# Antibody swaps against an HTH LytTR-type domain

The target is an HTH LytTR-type domain-containing protein from Bacteroidota.

Target sequence (residues unprefixed): MSDNTSLLDKHKQFQKVSIPTQEGFELISISEIMYLEASNSYTTFYLEGKKQLVATKNIGFYEEELQADPFLRIHQSYMVNINKIKRYVKADNGYVILTTGQPIRVSRSKKEELLEFFKLRRSPNKNP

Starting Fv (heavy chain H:, light chain L:, each numbered sequentially): VH: QITLKESGPTLVKPTQTLTLTCTFSGFSDDPYAVKDSWIRQPPGKALEWLASINYVDLKNYNPSLKSRLTVTKDTSKNQVVLTMTNMDPVDTATYYCARTDSLFREYWGQGTLVTVSS VL: DIQMTQSPSSLSTSVGDRVTITCRASQDIGLGHAWYQQKPGKAPKLLIYDADDLASGVASRFSGSGSGTDFTFTISSLQPEDVATYFCQQYYNPAYTFGQGTKLEIK

Folding the sequences together gives this model.
């Protein structure tokens, strides 16, 4: 690896979070998380490999619990891992496309914050 | 423009299992389909959401009907299938399938009336 | 389940008039609210999503507003083709419940 990521940054990517479920809890690496969706009082974690996990806490809890880097609340129903965004599309009220191809709506009030956050994290030739 | 068409029996006897198939046509293969849903409407009454399935095969069911419902999809056939067990006359309704596409447009089938009677 | 209550249940008015339909959710649903139009014998059509965003291809005379528990749908100038039943919907929580509908007719 030509080192485009510091050892501290790699440590952060292997960091795990404990997600309470109805059966107990799950330990999930931050790098596995694609995005979160609000679902009633619960939150659905969408993971790599088309896997999902239903957490027993609401999305507001995870907005506080998960670090803003790399997660961002982009819609009342969605919180995304910024490192999983492939591109942003301006048309049709604004949305992102994830590396999996999934489109996720961006609320009007969150567009500026998302674009600024995306610009600040961008490195030459690392954002496809 | 994509089209959706519901198919299956139009008359079902009480206690039987209903299987409805939604077939999608007139669209390019779009792996970004956000959600496919089944909705029903009893004559003269409100719409009732039944189930949904998204592109990563995450399924959601109406909690009051969850024990009776199964939704699956077969992307090779461009189909989404709803199964509803133990049909009763109160389940008589027009059944719709719907899709939200990758541009967040929503498309509905024409609906199929399913009558449940002896 | 979140109850969605529309008012009025039916409405008769004239071409060119402003139409207002209200929808109340039994609990706070934020902006997870939509409006649908359904003409007789046809499937519903999405008009407004996220409370106030106009769906693609929908005429600008349609609008929505509100947040939390109280939502409003407006047709700024009624056209003959707007005769339909209008439904509100919440998609904050499954089941994604619909209102009972408002039947709109022209005098």
């Amino acid at each position: 690896m030509s080192d485009n990521t510091s050892l501290l940054d790699k440590h952060k990517q292997f960091q795990k979070v404990s997600i309470p479920t109805q059966e107990g809890f799950e330990l999930i690496s931050i790098s596995e998380i694609m995005y979160l969706e609000a679902s009633n009082s619960y939150t659905t974690f969408y993971l790599e490999g088309k896997k999902q996990l239903v957490a027993t806490k609401n999305i507001g809890f995870y907005e506080e619990e998960l670090q803003a880097d790399p997660f961002l609340r982009i819609h009342q129903s969605y919180m995304v891992n910024i490192n999983k965004i492939k591109r942003y599309v301006k048309a049709d009220n604004g949305y992102v496309i994830l590396t999996t191809g999934q489109p996720i709506r961006v609320s009007r009030s969150k567009k500026e914050e998302l674009l600024e956050f995306f610009k600040l994290r961008r490195s030459p030739n690392k954002n496809p | 423009q994509i089209t959706l068409k519901e198919s299956g029996p139009t008359l079902v006897k009480p206690t039987q299992t209903l299987t409805l198939t939604c077939t999608f046509s007139g669209f390019s293969d779009d792996p970004y389909a956000v959600k496919d849903s089944w909705i029903r409407q009893p004559p003269g009454k409100a719409l009732e959401w039944l189930a949904s399935i998204n592109y990563v095969d995450l399924k959601n069911y109406n909690p009051s009907l969850k024990s009776r419902l199964t939704v699956t999809k077969d992307t090779s056939k461009n189909q989404v299938v709803l199964t509803m067990t133990n049909m009763d006359p109160v389940d008589t309704a027009t059944y719709y399938c719907a899709r939200t596409d990758s541009l967040f447009r929503e498309y509905w089938g024409q609906g199929t009336l399913v009558t449940v009677s002896s | 389940d979140i109850q969605m209550t529309q008012s009025p249940s039916s409405l008769s008015t004239s071409v060119g008039d402003r139409v207002t339909i209200t929808c109340r959710a039994s609990q706070d649903i934020g902006l997870g609210h939509a409006w649908y139009q359904q003409k007789p014998g046809k499937a519903p059509k999405l008009l407004i999503y996220d409370a106030d965003d106009l769906a693609s291809g929908v005429a600008s005379r349609f609008s929505g507003s509100g947040s939390g528990t109280d939502f409003t749908f407006t047709i700024s100038s009624l056209q003959p083709e707007d005769v339909a039943t209008y439904f509100c919907q919440q998609y904050y929580n499954p089941a994604y419940t619909f209102g009972q509908g408002t039947k709109l007719e022209i005098k």

All structures and shifts in binding described here come from computation, and none has been checked by experiment.

## L:G32L

L:Gly32 sits in CDR-L1, with no assignable contacts because the starting antibody cannot be placed reliably. What does leucine do here?

Prediction: The design ranks far higher and becomes the parent, the running best on which later swaps are made. L:Leu32 rests against target Gln76, probably supplying surface that glycine lacks and perhaps steadying the loop.

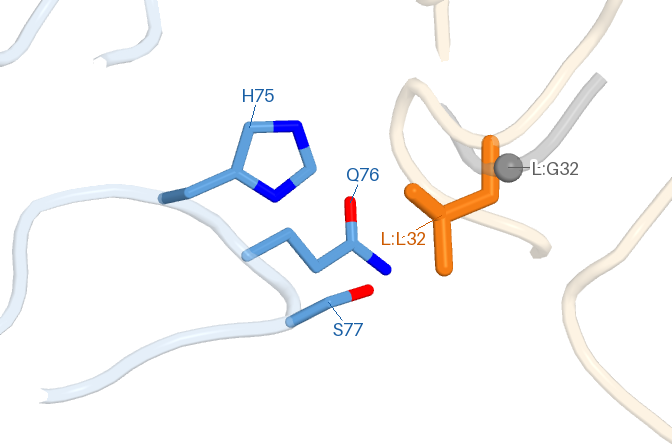
L:G32L beside His75, Gln76 and Ser77, with the old residue gray, the new orange and the target's residues blue. Only one of the repeated predictions is pictured each time, with dashes for its possible hydrogen bonds; the text follows the consensus of the predictions, so the two can differ.

## H:V56L

H:Val56 in CDR-H2 lies against target Tyr46, Lys50 and Gln52. Does a longer hydrophobic side chain help?

Prediction: Predicted affinity is far lower, and the parent stays. No dependable binding geometry emerges, so contacts cannot explain why leucine fares poorly in this parent.

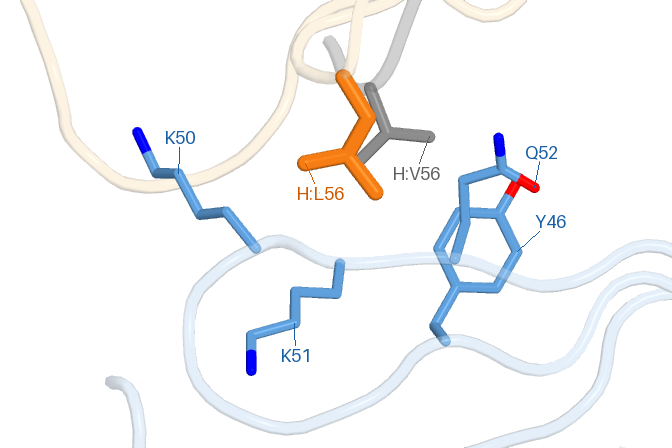
H:V56L overlaid on the parent's pose, near Tyr46, Lys50 and Gln52.

## H:S102F and H:F104Y

In CDR-H3, H:Ser102 touches target Pro103, and H:Phe104 leans on Arg105. What follows from adding a ring to one and a hydroxyl to the other?

Prediction: The ranking is essentially unchanged, and neither swap is kept. H:Phe102 reaches Tyr35, Gln102, Pro103 and Ile104, and H:Tyr104 stays on Arg105, but L:Asp53 loses its packing with Asn93. Gains and losses may cancel.

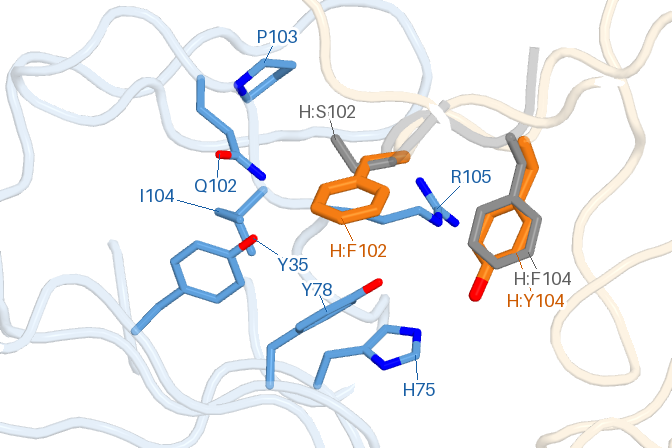
H:S102F and H:F104Y with Tyr35, Gln102, Pro103, Ile104 and Arg105.

## L:D53E

L:Asp53 in CDR-L2 touches target Asn93 and forms salt bridges with Arg105 and Arg108. Does the acid's length matter?

Prediction: The design comes out about level, so aspartate remains. L:Glu53 keeps Asn93 and the Arg108 bridge but gives up Arg105, suggesting that this particular bridge is dispensable.

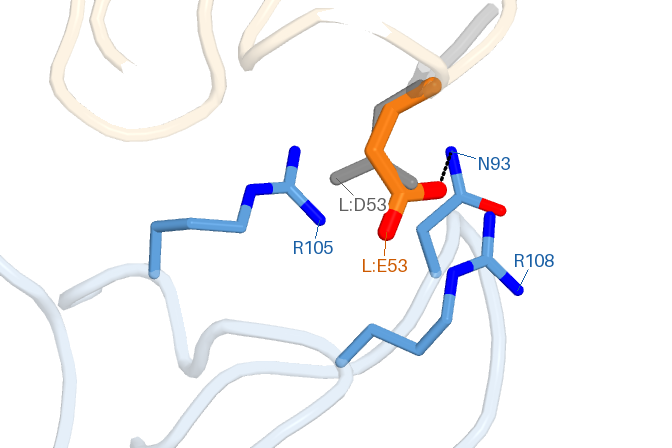
L:D53E with Asn93, Arg105 and Arg108.

## L:L32I

L:Leu32 meets target Gln76. Can its isomer do the same job?

Prediction: This is a large predicted loss, and leucine stays. The antibody's placement becomes uncertain. Isoleucine is similarly hydrophobic but branches nearer the backbone, so shape probably matters here.

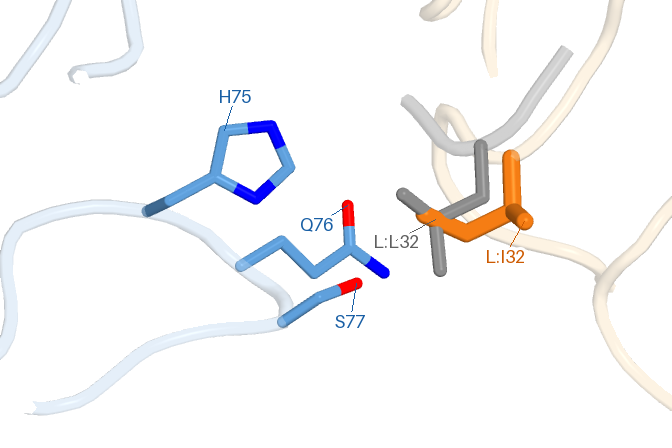
L:L32I beside His75, Gln76 and Ser77.

## H:L58Q and L:D50A

H:Leu58 in CDR-H2 contacts target Thr44. L:Asp50 in CDR-L2 touches and hydrogen-bonds to His75 and pairs with Arg105. How do glutamine and alanine compare?

Prediction: The design falls far behind in the prediction and is dropped. It yields no trustworthy complex. Alanine cannot make the acid's polar bonds, and glutamine makes a hydrophobic contact polar; either could be responsible.

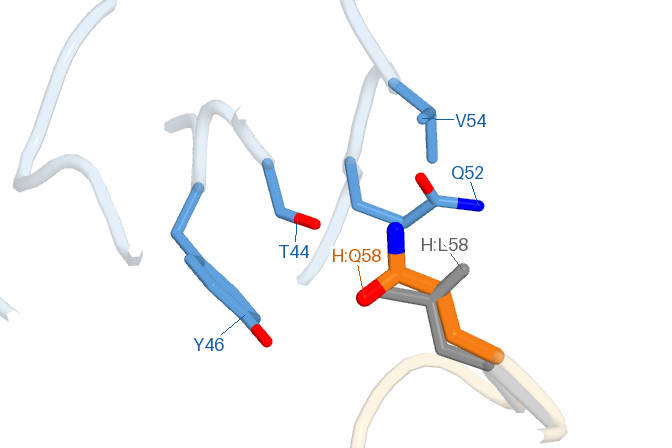
H:L58Q overlaid on the parent's pose, near Thr44, Tyr46, Gln52 and Val54.

## H:Y32L and H:Y55W

H:Tyr32 in CDR-H1 lies along target Thr100, Gly101 and Gln102. H:Tyr55 in CDR-H2 hydrogen-bonds to Tyr35 and Gln102 and presses on Tyr46. What happens when both tyrosines are replaced?

Prediction: Predicted affinity is higher, and this design becomes the parent. H:Leu32 retains Gly101 and Gln102, while H:Trp55 gives up the hydrogen bonds and sits against Tyr35 and Tyr46. H:Asp30 also gains a salt bridge with target Lys50. The broader ring may suit the target's tyrosines, though neither swap can be credited alone.

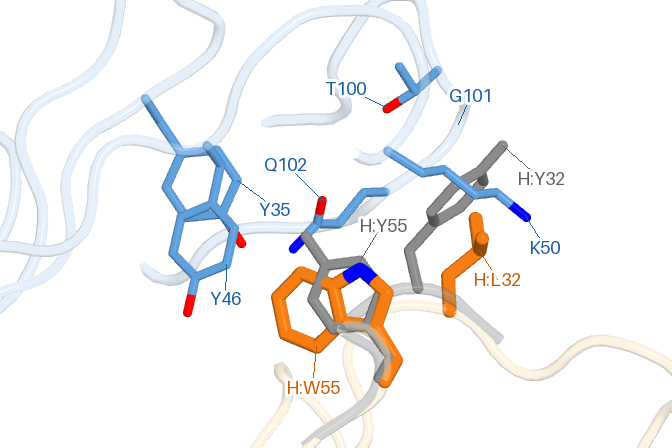
H:Y32L and H:Y55W with Tyr35, Tyr46, Lys50, Gly101 and Gln102.

## H:W55L

H:Trp55 spans target Tyr35 and Tyr46. Is a smaller, aliphatic side chain enough?

Prediction: By the model, this design is much less likely to bind, so tryptophan stays. No reliable pose is found. Since both tyrosine and tryptophan support one, the site probably favors a flat aromatic surface.

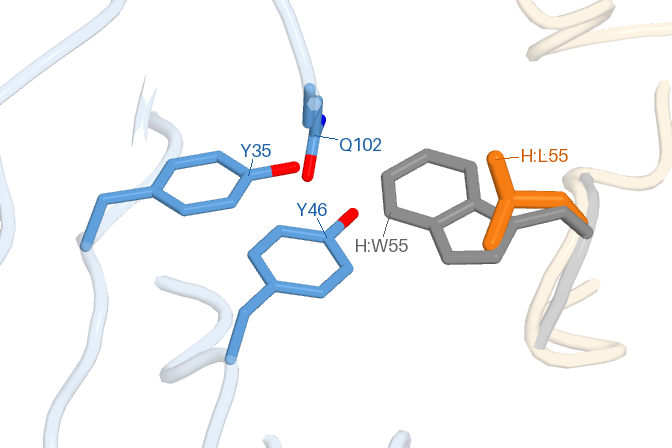
H:W55L overlaid on the parent's pose, near Tyr35, Tyr46 and Gln102.

## L:L32Q and L:Y92S

L:Leu32 rests on target Gln76, while L:Tyr92 in CDR-L3 only grazes Asn40 and Gln76. Do glutamine and serine suit these polar neighbors?

Prediction: The pair ranks far lower and is discarded. The model cannot settle on an arrangement. Losing leucine's fit would agree with the glycine and isoleucine results, but removing the tyrosine ring may also contribute.

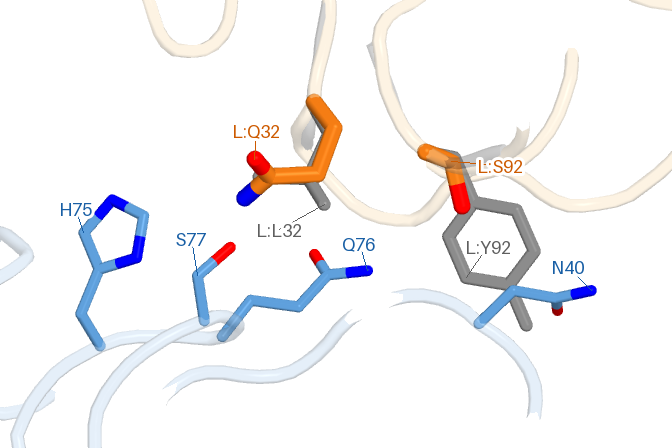
L:L32Q and L:Y92S overlaid on the parent's pose, near Asn40 and Gln76.

## L:D50S and L:D53K

In this parent, L:Asp50 touches and hydrogen-bonds to target His75, and L:Asp53 contacts Asn93 and bridges to Arg105 and Arg108. What if one charge is removed and the other reversed?

Prediction: Predicted affinity is much lower, and both aspartates stay. The complex is too uncertain to read, but a lysine facing arginines plausibly turns attraction into repulsion. The serine's share cannot be separated.

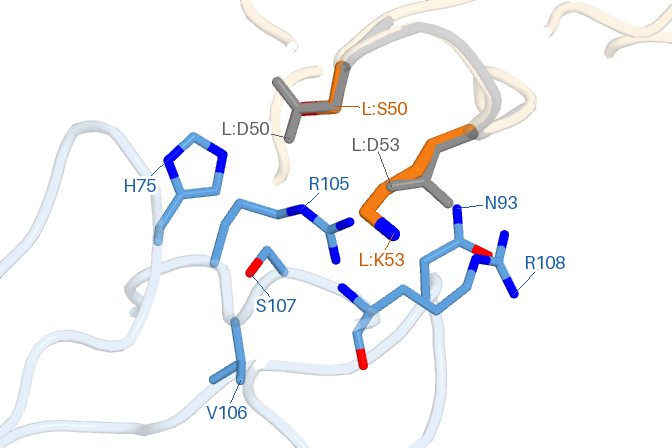
L:D50S and L:D53K overlaid on the parent's pose, near His75, Asn93, Arg105 and Arg108.

## H:V56L and H:F104M

H:Val56 still contacts target Tyr46, Lys50 and Gln52, and H:Phe104 lies on Arg105. How do leucine and methionine fare together?

Prediction: The result is a predicted gain, and both swaps join the parent. Each new residue keeps its predecessor's partners. Target Arg105 gains a backbone hydrogen bond with H:Ser102 and packing from H:Leu103, but loses contact with L:Tyr49. H:Leu32 also leaves Gly101, and H:Trp55 leaves Tyr35.

Flexible methionine may let CDR-H3 settle around Arg105. H:V56L alone is a large predicted loss in an earlier parent, so its effect seems to depend on context, whether methionine or the neighboring H:Trp55.

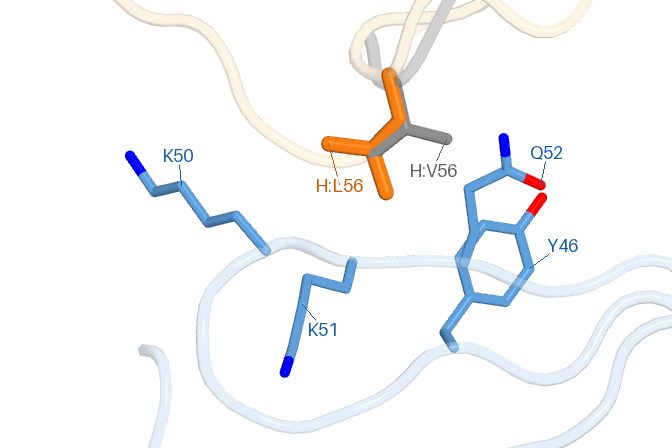
H:V56L with Tyr46, Lys50, Lys51 and Gln52.

## H:N54E and L:P94D

H:Asn54 in CDR-H2 hydrogen-bonds to target Tyr46, and L:Pro94 in CDR-L3 touches Asn40. What does an acid at each position do?

Prediction: The design ranks far lower, leaving the parent in place. It has no credible docking arrangement. Glutamate may be repelled by nearby target Glu37, and losing proline may loosen CDR-L3.

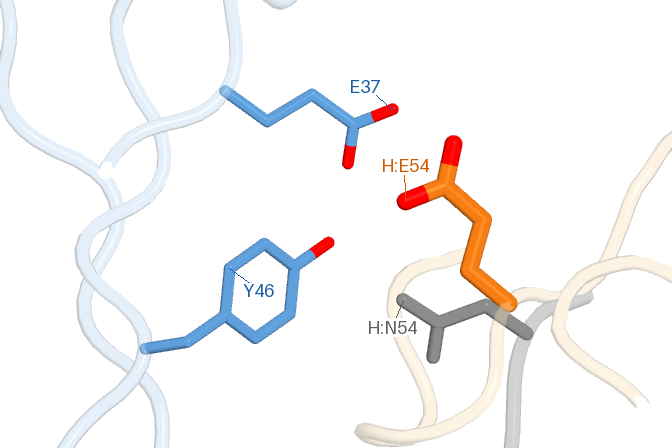
H:N54E overlaid on the parent's pose, near Glu37 and Tyr46.

## L:D53E and L:P94D

L:Asp53 now pairs with target Arg108, and L:Pro94 meets Asn40. How does lengthening the acid combine with replacing the proline?

Prediction: A large predicted loss follows, and neither swap is kept. Placement is again unreliable. Because L:D53E alone is neutral in an earlier parent, L:P94D is the likelier cause, though it is not tested alone.

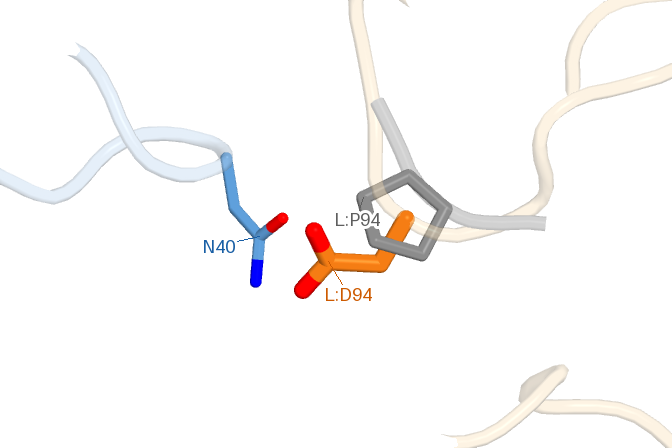
L:P94D overlaid on the parent's pose, near Asn40.

## L:L31E and L:D53E

L:Leu31 in CDR-L1 makes a backbone hydrogen bond to target Gln76, and L:Asp53 bridges to Arg108. What does glutamate at both positions change?

Prediction: Predicted affinity is about the same, and the parent stays. L:Glu31 keeps the backbone bond, which presumably depends little on the side chain. L:Glu53 holds Arg108 and adds contact with Asn93.

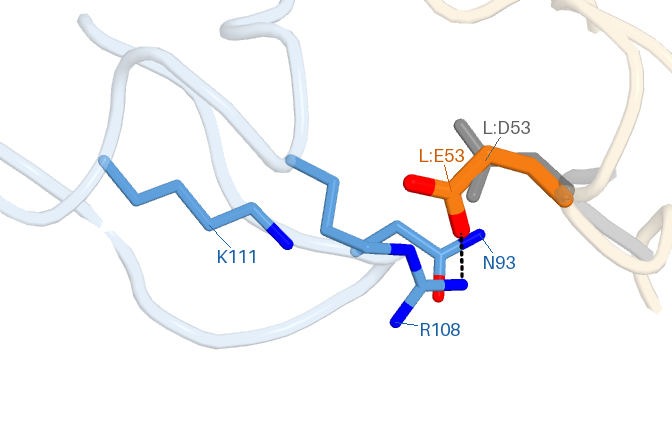
L:D53E with Asn93, Arg108 and Lys111.

## What this target wants from a binder

The best design carries L:G32L, H:Y32L, H:Y55W, H:V56L and H:F104M. It ranks far higher than the start, and its interface is modelled with confidence.

Final sequence: VH: QITLKESGPTLVKPTQTLTLTCTFSGFSDDPLAVKDSWIRQPPGKALEWLASINWLDLKNYNPSLKSRLTVTKDTSKNQVVLTMTNMDPVDTATYYCARTDSLMREYWGQGTLVTVSS VL: DIQMTQSPSSLSTSVGDRVTITCRASQDIGLLHAWYQQKPGKAPKLLIYDADDLASGVASRFSGSGSGTDFTFTISSLQPEDVATYFCQQYYNPAYTFGQGTKLEIK

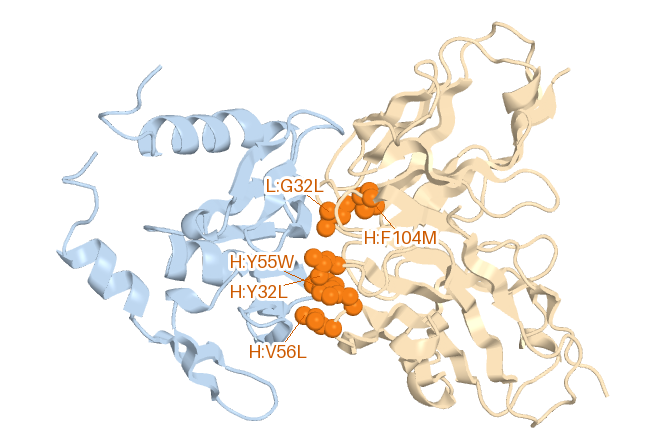
The whole final complex, with the target pale blue, the binder pale orange and side chains that differ from the start as orange spheres.

On the light chain, the predictions favor L:Leu32 against target Gln76, the only gain traced to a single swap. They also favor an acidic CDR-L2, with L:Asp50 engaging His75 and Arg105, and L:Asp52 and L:Asp53 pairing with Arg108. L:Glu53 serves about as well. L:Pro94 appears worth keeping beside Asn40.

On the heavy chain, they favor surrounding target Tyr46 with aromatic H:Trp55, hydrogen-bonding H:Asn54 and hydrophobic H:Leu56, whose best size seems to depend on context. H:Leu58 covers Thr44 and Val54, and H:Leu32 meets Gln102. H:Ser102, H:Leu103 and H:Met104 gather around Arg105, while salt bridges join H:Asp30 to Lys50 and H:Lys35 to Glu37.

The predictions disfavor glycine or isoleucine in place of L:Leu32, and leucine in place of H:Trp55. Less certainly, since the evidence comes from paired swaps, they disfavor removing the CDR-L2 acids or replacing H:Asn54 or L:Pro94 with an acid. Extra contact alone, as with H:Phe102, does not ensure a predicted gain.